# Nanobody mutations at the interface with a DUF1795 protein

The target was a DUF1795 domain-containing protein from a Phycisphaerae bacterium.

Target sequence: MSRTLAALLVCSSGLAAVAGRQSAGRLRFERNGFSIQALEGQPGDAPYTALMMFLPPSKGFAPNVNVVIQPYAGTIDEYAALSKKQFVAGKFKLIREAKVGKVGVLFEYSGRLQGRQLRWYARAILRGDKVYLVTATATKDQWAGVSGKLKACVDSFEIGKGEAPAAPASK

Starting nanobody, numbered sequentially along the chain: EVQLVESGGGQVETGGSLRLSCQASGSDSLIIWEAWFRQRPGKEREFVATILLPMFMPTYGSSVKGRFTISRDNAKSTVYLQMNSLKPEDTAVYYCYAVEGLRRSWGQGTQVTVSS

This is the structural model for those sequences.
């Protein structure tokens, strides 16, 4: 018996604008009964939040998945090594690390941030001069109930066919 | 709503160093990432550096890469910008910026002046 899930899809102002001659496609939210033309943008040097998606909140926190696009010129191995240094510095517990193809990494980790005990499941995928970071977040108490849906969402992320990836050089 | 307070601006000669601080307080939800932006005289606000929470590699604007370093002390909820090898073109008001869920917050800014 499927549970009714009130998934709230939110298009933020940081919605991923696909650069180039491909006009922005139509974003369809059929479960919610609407569609909207994607907002074209010219991303600068700053990272931006391309997408935020929320599950229903409990105790003041809504489990969520976000997609952040970050300019980046290194290798995925360097990215992973630096991320792990940050986990140590932030006193976060790395639960799992795995490679995702040739240019991606998966992290599952936990820790206390801003007064909450949290769990994260994230994939970072390098394409060209950018990293796509897809991060699921929930509280420790929520995780058992939502992690299946959150992980499935994160794991479904794909690089689009209209943007042919360029593998970064080693080093 | 998060409150951001910058400090550490000032006047320094070309080639010198400054360290900016930005303390965050009063957050109602999870900060996703924090950044420094600057506004040079007569220019629009431009990206300087960012650090995503809870963590991966910081990102820098091309004009500051190799000279500036962003870091964070999570226990103090404070972001730092170490600025080395400063040039006159780094003269600007530097703004702390945070993304907290769907909210975006700016600090009041701190002036950095680099003299010849």
């Amino acid at each position: 018996m499927s549970r009714t899930l009130a998934a709230l899809l939110v298009c933020s102002s940081g919605l991923a604008a696909v650069a180039g001659r491909q006009s922005a496609g139509r974003l369809r939210f059929e479960r919610n009964g609407f569609s909207i033309q994607a907002l074209e943008g010219q991303p600068g040097d700053a990272p931006y939040t391309a997408l935020m998606m929320f599950l229903p909140p409990s105790k003041g926190f809504a489990p969520n998945v976000n997609v952040v696009i970050q300019p980046y010129a290194g290798t995925i191995d360097e990215y992973a090594a630096l991320s792990k240094k940050q986990f140590v510095a932030g006193k976060f517990k790395l639960i799992r690390e795995a490679k995702v193809g040739k240019v991606g990494v998966l992290f599952e980790y936990s820790g206390r941030l801003q007064g909450r005990q949290l769990r994260w499941y994230a994939r970072a995928i390098l394409r060209g001069d950018k990293v796509y970071l897809v991060t699921a977040t929930a509280t420790k108490d929520q995780w058992a109930g939502v992690s299946g849906k959150l992980k499935a969402c994160v794991d479904s992320f794909e690089i689009g066919k209209g943007e042919a990836p360029a593998a970064p050089a080693s080093k | 709503e998060v409150q951001l307070v910058e400090s550490g601006g000032g006047q320094v000669e070309t080639g010198g160093s400054l360290r900016l601080s930005c303390q965050a307080s009063g957050s109602d939800s999870l900060i996703i990432w924090e950044a420094w932006f600057r506004q040079r005289p007569g220019k629009e606000r431009e990206f300087v550096a960012t650090i995503l929470l809870p963590m991966f590699m910081p990102t820098y604007g091309s004009s500051v890469k190799g000279r500036f370093t962003i870091s964070r002390d999570n226990a103090k909820s404070t972001v730092y910008l170490q600025m080395n090898s400063l040039k006159p073109e780094d003269t600007a008001v530097y703004y702390c910026y945070a993304v907290e869920g769907l909210r975006r917050s700016w600090g009041q800014g701190t002036q950095v002046t680099v003299s010849s």

All structures and outcomes here were computed predictions, and none was confirmed by experiment.

## CDR1 and the edge of CDR3

The first step mutated S to Y at position 29, and the variant was predicted to keep its affinity. In CDR1, binder S29 had made a backbone hydrogen bond to Q114 in a target loop, and Y29 made the same bond. The ring found no partner of its own, although binder L102 gained a contact with target F54. The starting design remained the parent sequence.

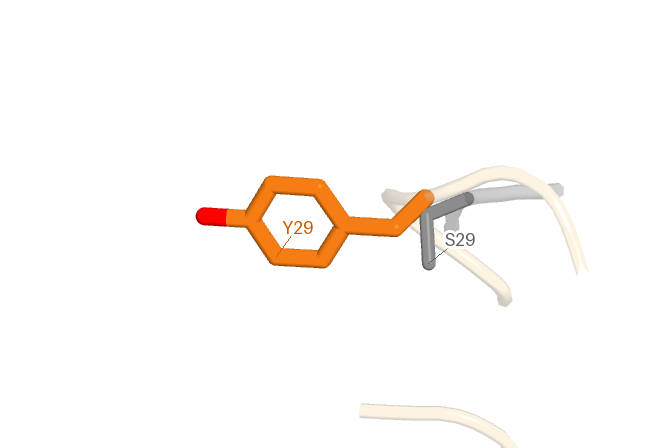
S to Y at position 29, with the old side chain gray and the new one orange; target residues, blue in close-ups, were too distant to be drawn here. The close-ups each come from a single predicted structure, whose polar contacts are dashed; some don't hold up in repeat predictions, and the text doesn't count them.

R to K at position 104 was evaluated next, and the computed effect on binding was neutral. Binder R104, in CDR3, had only grazed target S13, and K104 had no stable partner. Exchanging one positive side chain for another at the rim probably changed little, and the mutation was not kept.

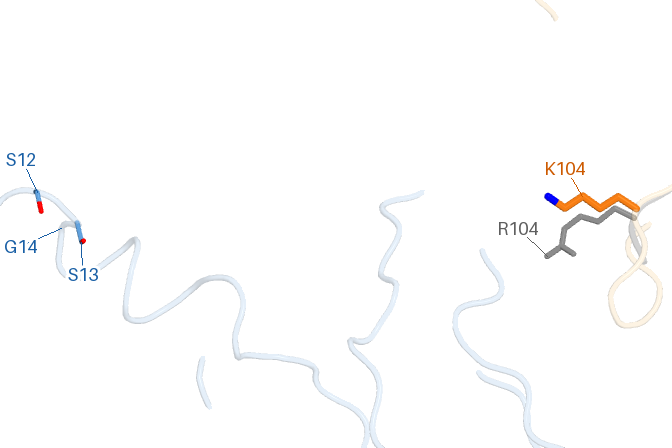
R to K at position 104, beside target S12, S13 and G14.

For D to N at position 28, predicted affinity was unaltered. Binder D28 in CDR1 had made no lasting contact, whereas N28 formed a backbone hydrogen bond to target R116. Nearby, binder L30 lost its packing against target Q114, which may have offset the gain. The parent sequence stayed the same.

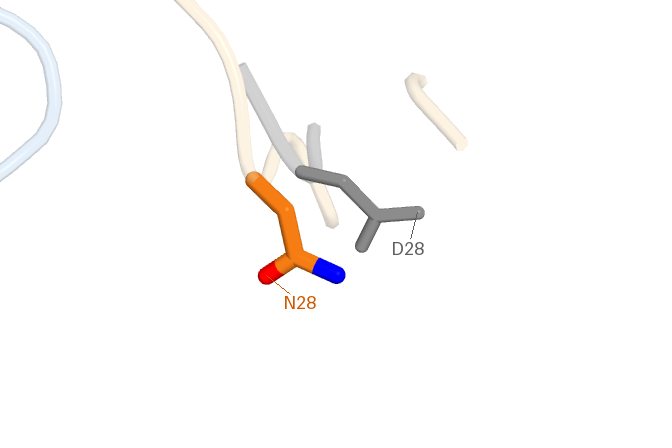
D to N at position 28, with no target residue near enough to be drawn.

With I to N at position 31, the modelled strength of binding shrank. Binder I31 had engaged target Q114 through both a backbone hydrogen bond and packing, and the N31 variant could not be placed reliably on the target. The hydrophobic side chain may have helped seat CDR1 in a way that a small polar amide could not. I31 was retained.

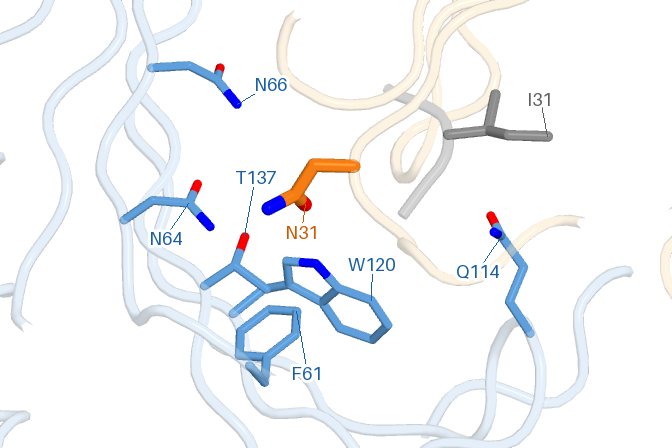
I to N at position 31, laid onto the parent sequence's pose among target F61, N64, N66, Q114, W120 and T137.

## Hydrophobic contacts of CDR2 and CDR1

After M to L at position 57, the binder was predicted to hold the target just as firmly. Binder M57 in CDR2 had made a backbone hydrogen bond to target Q70 and rested against Y79 and L82 on a target helix. L57 preserved all of this and also reached target Y72, while binder T59 lost its packing on target P71. Either aliphatic side chain seemed to suit this hydrophobic patch, and M57 stayed.

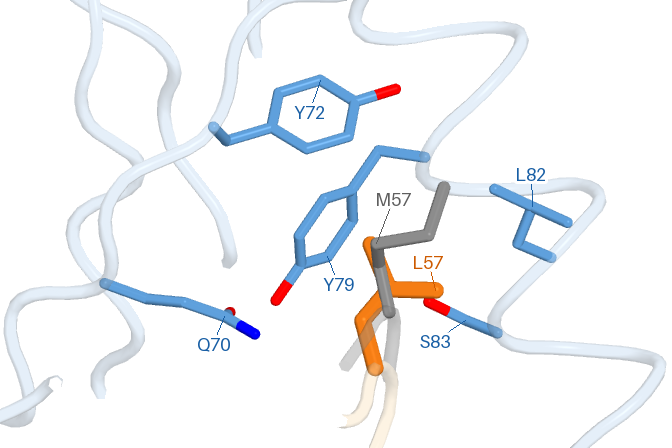
M to L at position 57, with target Q70, Y72, Y79, L82 and S83.

The variant with L to V at position 30 kept its predicted affinity. Binder L30 had lain against target L113, Q114 and L118. The shorter valine met target F61 instead, and binder M57 added packing against target Q70. CDR1 apparently traded one mostly hydrophobic resting place for another, and the mutation was not carried forward.

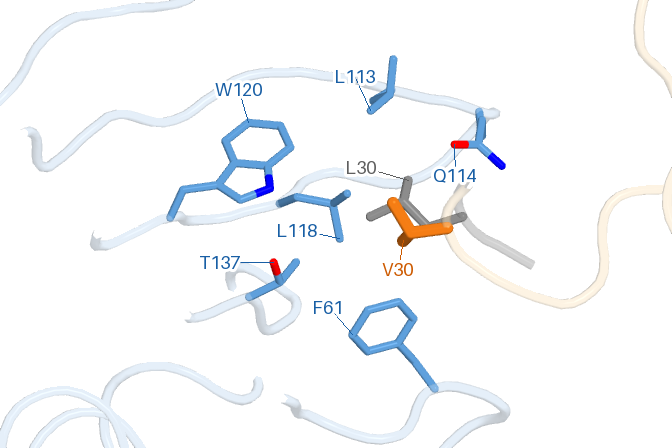
L to V at position 30, with target F61, L113, Q114, L118, W120 and T137.

L to I at position 52 was evaluated for its effect on binding, and the prediction was favorable. Binder L52 in CDR2 had packed against V68 and Q70 on a target strand. I52 kept the Q70 contact and touched P47 in a target loop in place of V68. The side chains are equal in size, so the benefit probably came from shape, with isoleucine's branch near the backbone fitting better between loop and strand. This variant became the parent sequence.

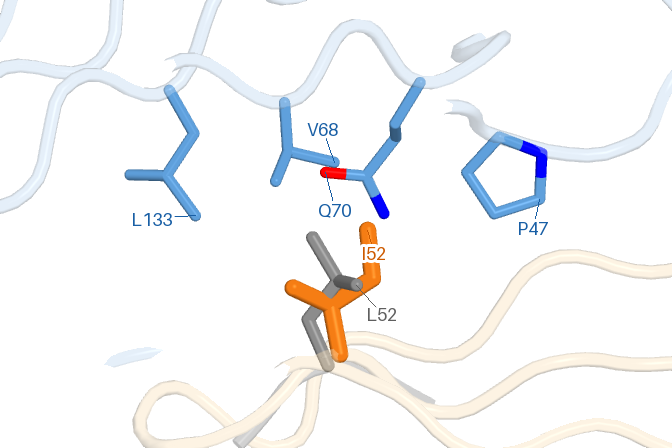
L to I at position 52, with target P47, V68, Q70 and L133.

For W to I at position 33, computed affinity was unchanged. Binder W33 in CDR1 had covered target P47 and V68 and hydrogen-bonded to target T49, whereas I33 lay against target Y48. Binder T59 picked up target P47, and binder L30 lost target L118. The new packing may have compensated for the missing indole and its hydrogen bond. The parent sequence kept W33.

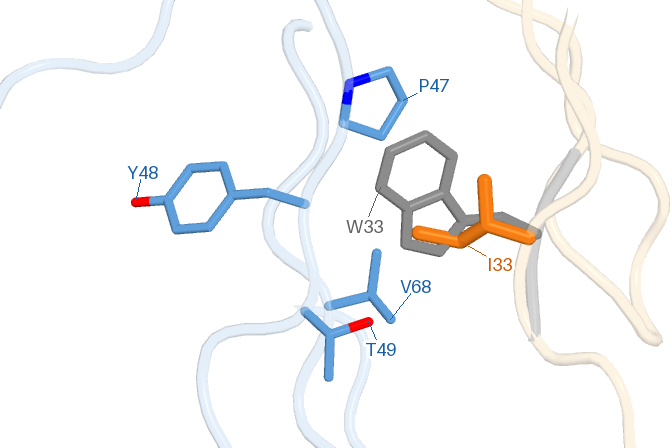
W to I at position 33, with target P47, Y48, T49 and V68.

The next step introduced I to Q at position 31, and the predicted strength of binding fell. Where binder I31 had packed against target Q114 and bonded to it through the backbone, the Q31 variant gave no dependable binding pose. Glutamine is longer than asparagine, yet both amides fared poorly, suggesting a need for isoleucine's hydrophobicity or branched shape. The mutation was dropped.

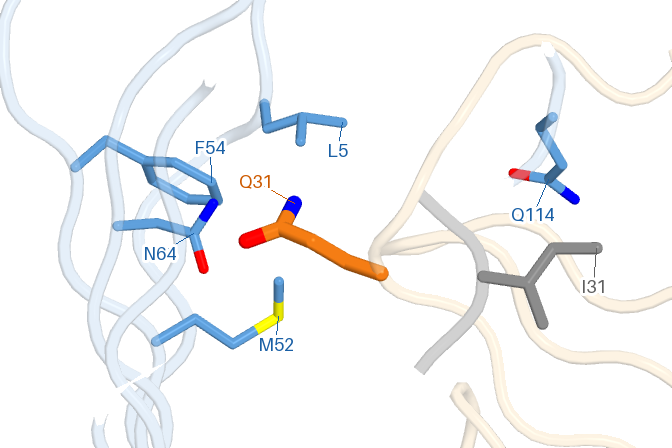
I to Q at position 31, with target L5, M52, F54, N64 and Q114.

## The tip of CDR2 and the target strands

With L to Y at position 53, the binder was expected to hold the target less firmly. Binder L53 had only brushed target Q114, while Y53 packed against target L113. However, binder S29 lost its backbone hydrogen bond to target Q114, and binder M55 came away from target Y109. The larger ring seemed to win its own contact by disturbing both CDR1 and CDR2, and L53 stayed.

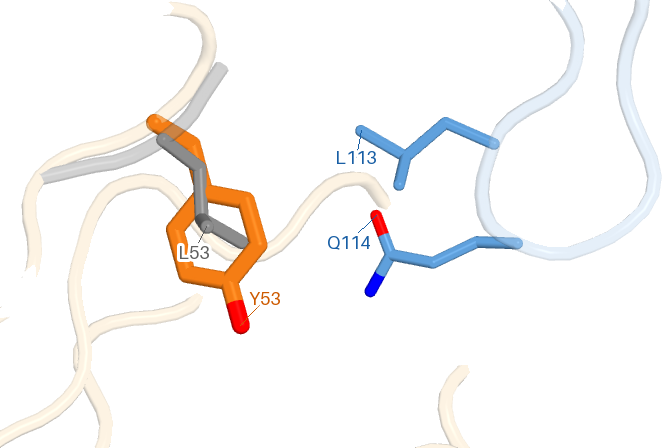
L to Y at position 53, beside target L113 and Q114.

The variant with P to I at position 54 lost predicted affinity. Binder P54 had sat against the aromatic strand residues Y109 and W120 of the target. I54 made a backbone hydrogen bond to target Y109 and packed against target W120 and T135, but binder I52 lost its contacts with target P47 and Q70. The extra bulk may have shifted CDR2 enough to unseat that neighbor. The parent sequence was unchanged.

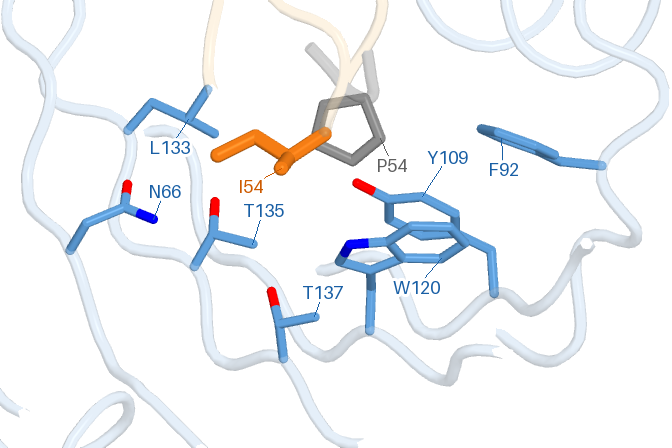
P to I at position 54, with target residues including Y109, W120, L133 and T135.

S to N at position 27 and I to R at position 52 were evaluated together, and the predicted effect on binding was unfavorable. Binder S27 had hydrogen-bonded to target Q114, and binder I52 had fitted against target P47 and Q70. The double variant had no reliable pose. A long, charged arginine in a compact packing site was a plausible cause, but this step could not separate the two mutations. Neither was kept.

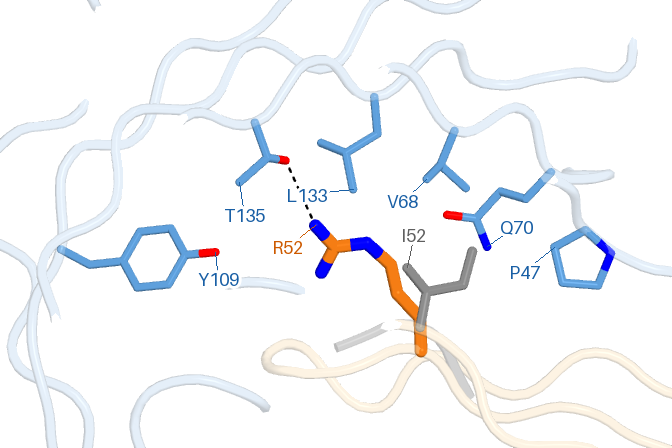
I to R at position 52, with target P47, V68, Q70, Y109, L133 and T135.

## CDR3 near target T49

For V to E at position 99, predicted affinity was greatly improved. Binder V99 in CDR3 had scarcely reached T49 on a target strand, whereas E99 formed a hydrogen bond with it. Glutamate is longer than valine, and its carboxylate can accept a bond from a threonine hydroxyl, which probably accounted for much of the gain. Binder W33 also gained target A46, while binder L30 lost target L113 and L118 and binder F47 lost target P47. Despite that lost packing, this variant became the parent sequence.

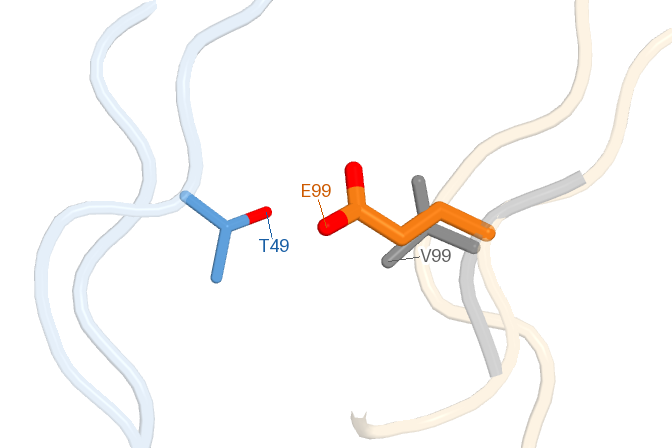
V to E at position 99, beside target T49.

## CDR2 and CDR1 across the target's strands, helix and loops

With P to L at position 54, the computed strength of binding shrank. In the current parent sequence, binder P54 made a backbone hydrogen bond to target Y109 and touched target T135. L54 kept both and added target W120, but binder I52 lost target Q70 and binder W33 lost target A46. As with isoleucine, a larger side chain here seemed to cost contacts elsewhere. P54 was retained.

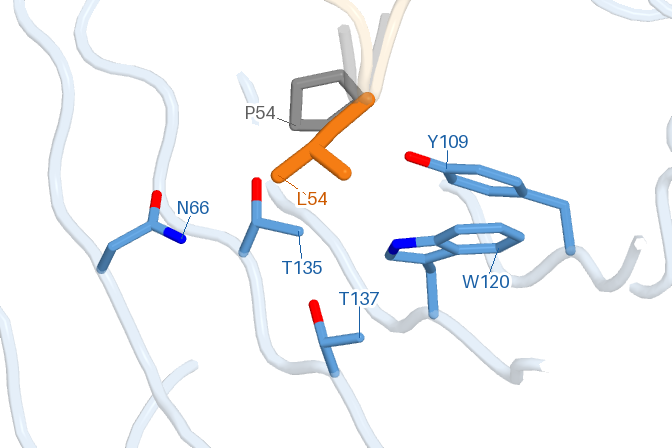
P to L at position 54, with target N66, Y109, W120, T135 and T137.

With I to V at position 32 and F to M at position 56 together, the binder was predicted to hold the target more firmly. In CDR1, V32 packed against target M52 just as I32 had. In CDR2, F56 had rested on target Q86 and F92, while M56 lay along the target helix at Q86 and G90 and made a backbone hydrogen bond to Q86.

Around it, binder I52 gained target V68, binder M57 reached target S83, and binder P58 formed a backbone hydrogen bond to target Q70. A flexible methionine may have let CDR2 settle closer than a rigid ring allowed, but neither mutation was tried alone, so the credit belonged to the pair. Both entered the parent sequence.

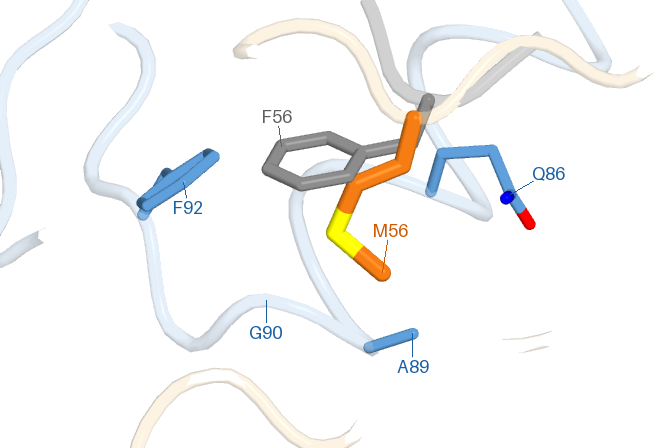
F to M at position 56, with target Q86, A89, G90 and F92.

The variant with P to S at position 54 kept its modelled affinity. Binder P54 had packed against target Y109, W120 and T135, while S54 touched W120 and made a backbone hydrogen bond to Y109. Binder I52 exchanged target V68 for L133, and binder M56 and P58 gained target F92 and Q86, respectively. Hydrogen bonds from binder P58 to target Q70 and from binder T59 to target P71 were lost.

Serine was tolerated where isoleucine and leucine were not, suggesting that small size mattered more than proline's rigidity. Unlike those mutations, it also left binder I52 in contact with target Q70. With no predicted gain, P54 stayed.

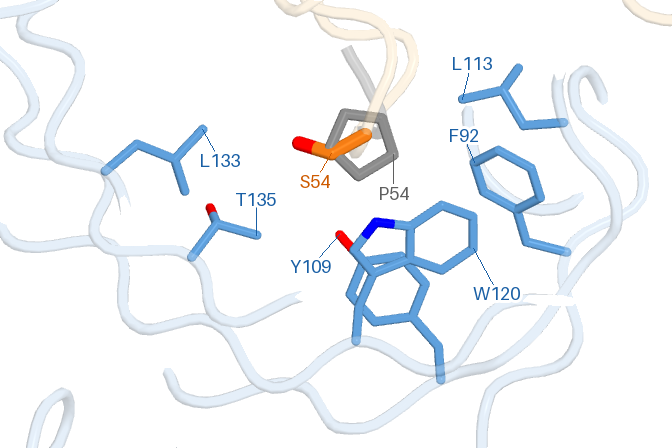
P to S at position 54, with target F92, Y109, L113, W120, L133 and T135.

S to T at position 29 was evaluated, and the predicted effect on binding was neutral. Binder T29 made the same backbone hydrogen bond to target Q114 as S29. Tyrosine had done so too, consistent with a contact that depended on the main chain and asked little of the side chain. The mutation was not adopted.

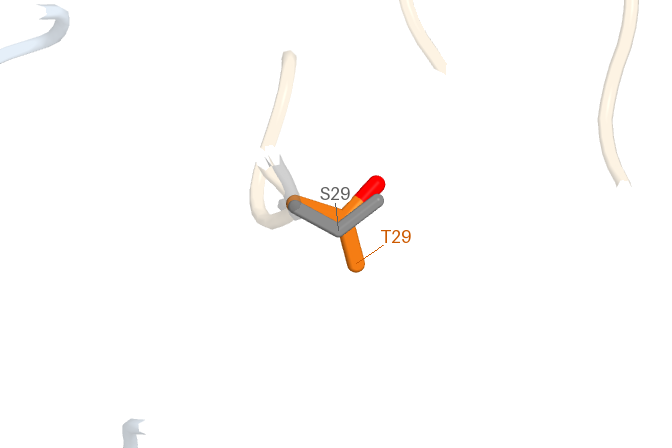
S to T at position 29, with no target residue close enough to be shown.

## The interface as a whole

The best design carried I to V at position 32, L to I at position 52, F to M at position 56 and V to E at position 99. It was predicted to bind far better than the starting nanobody, and its interface was modelled with confidence.

Final sequence: EVQLVESGGGQVETGGSLRLSCQASGSDSLIVWEAWFRQRPGKEREFVATIILPMMMPTYGSSVKGRFTISRDNAKSTVYLQMNSLKPEDTAVYYCYAEEGLRRSWGQGTQVTVSS

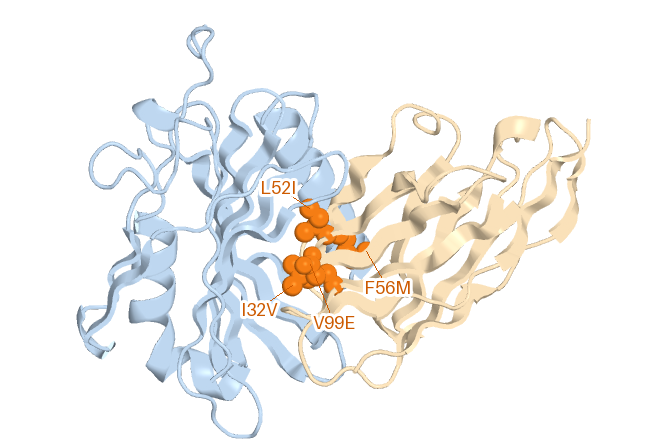
The whole final complex, with the target pale blue, the binder pale orange and the side chains that differ from the start as orange spheres.

The predictions favored a largely hydrophobic CDR2 spread across the target's strands and helix. Binder position 52 was best served by isoleucine against target P47, V68 and Q70, and position 54 by a small residue, proline or serine, beside target Y109 and W120. Binder M55 covered target F87, F107, Y109 and L133. Along the helix, methionine at binder position 56 was favored together with valine at 32, and position 57 accepted methionine or leucine. Hydrogen bonds from binder M57, P58 and T59 to target Q70 bordered this packing.

In CDR3, the predictions favored glutamate at position 99, a hydrogen-bond acceptor long enough to reach target T49, which gave the largest predicted gain of any step. In CDR1, they favored keeping hydrophobic I31 against target Q114, within a run of hydrogen bonds from binder S27, S29 and I31. Binder positions 28, 29, 30, 33 and 104 tolerated the mutations tried without benefiting from them.

The predictions argued against polar amides at binder position 31, tyrosine at 53, larger aliphatic side chains at 54, and the combination of asparagine at 27 with arginine at 52. At the tip of CDR2, they favored side chains compact enough to leave their neighbors' contacts in place.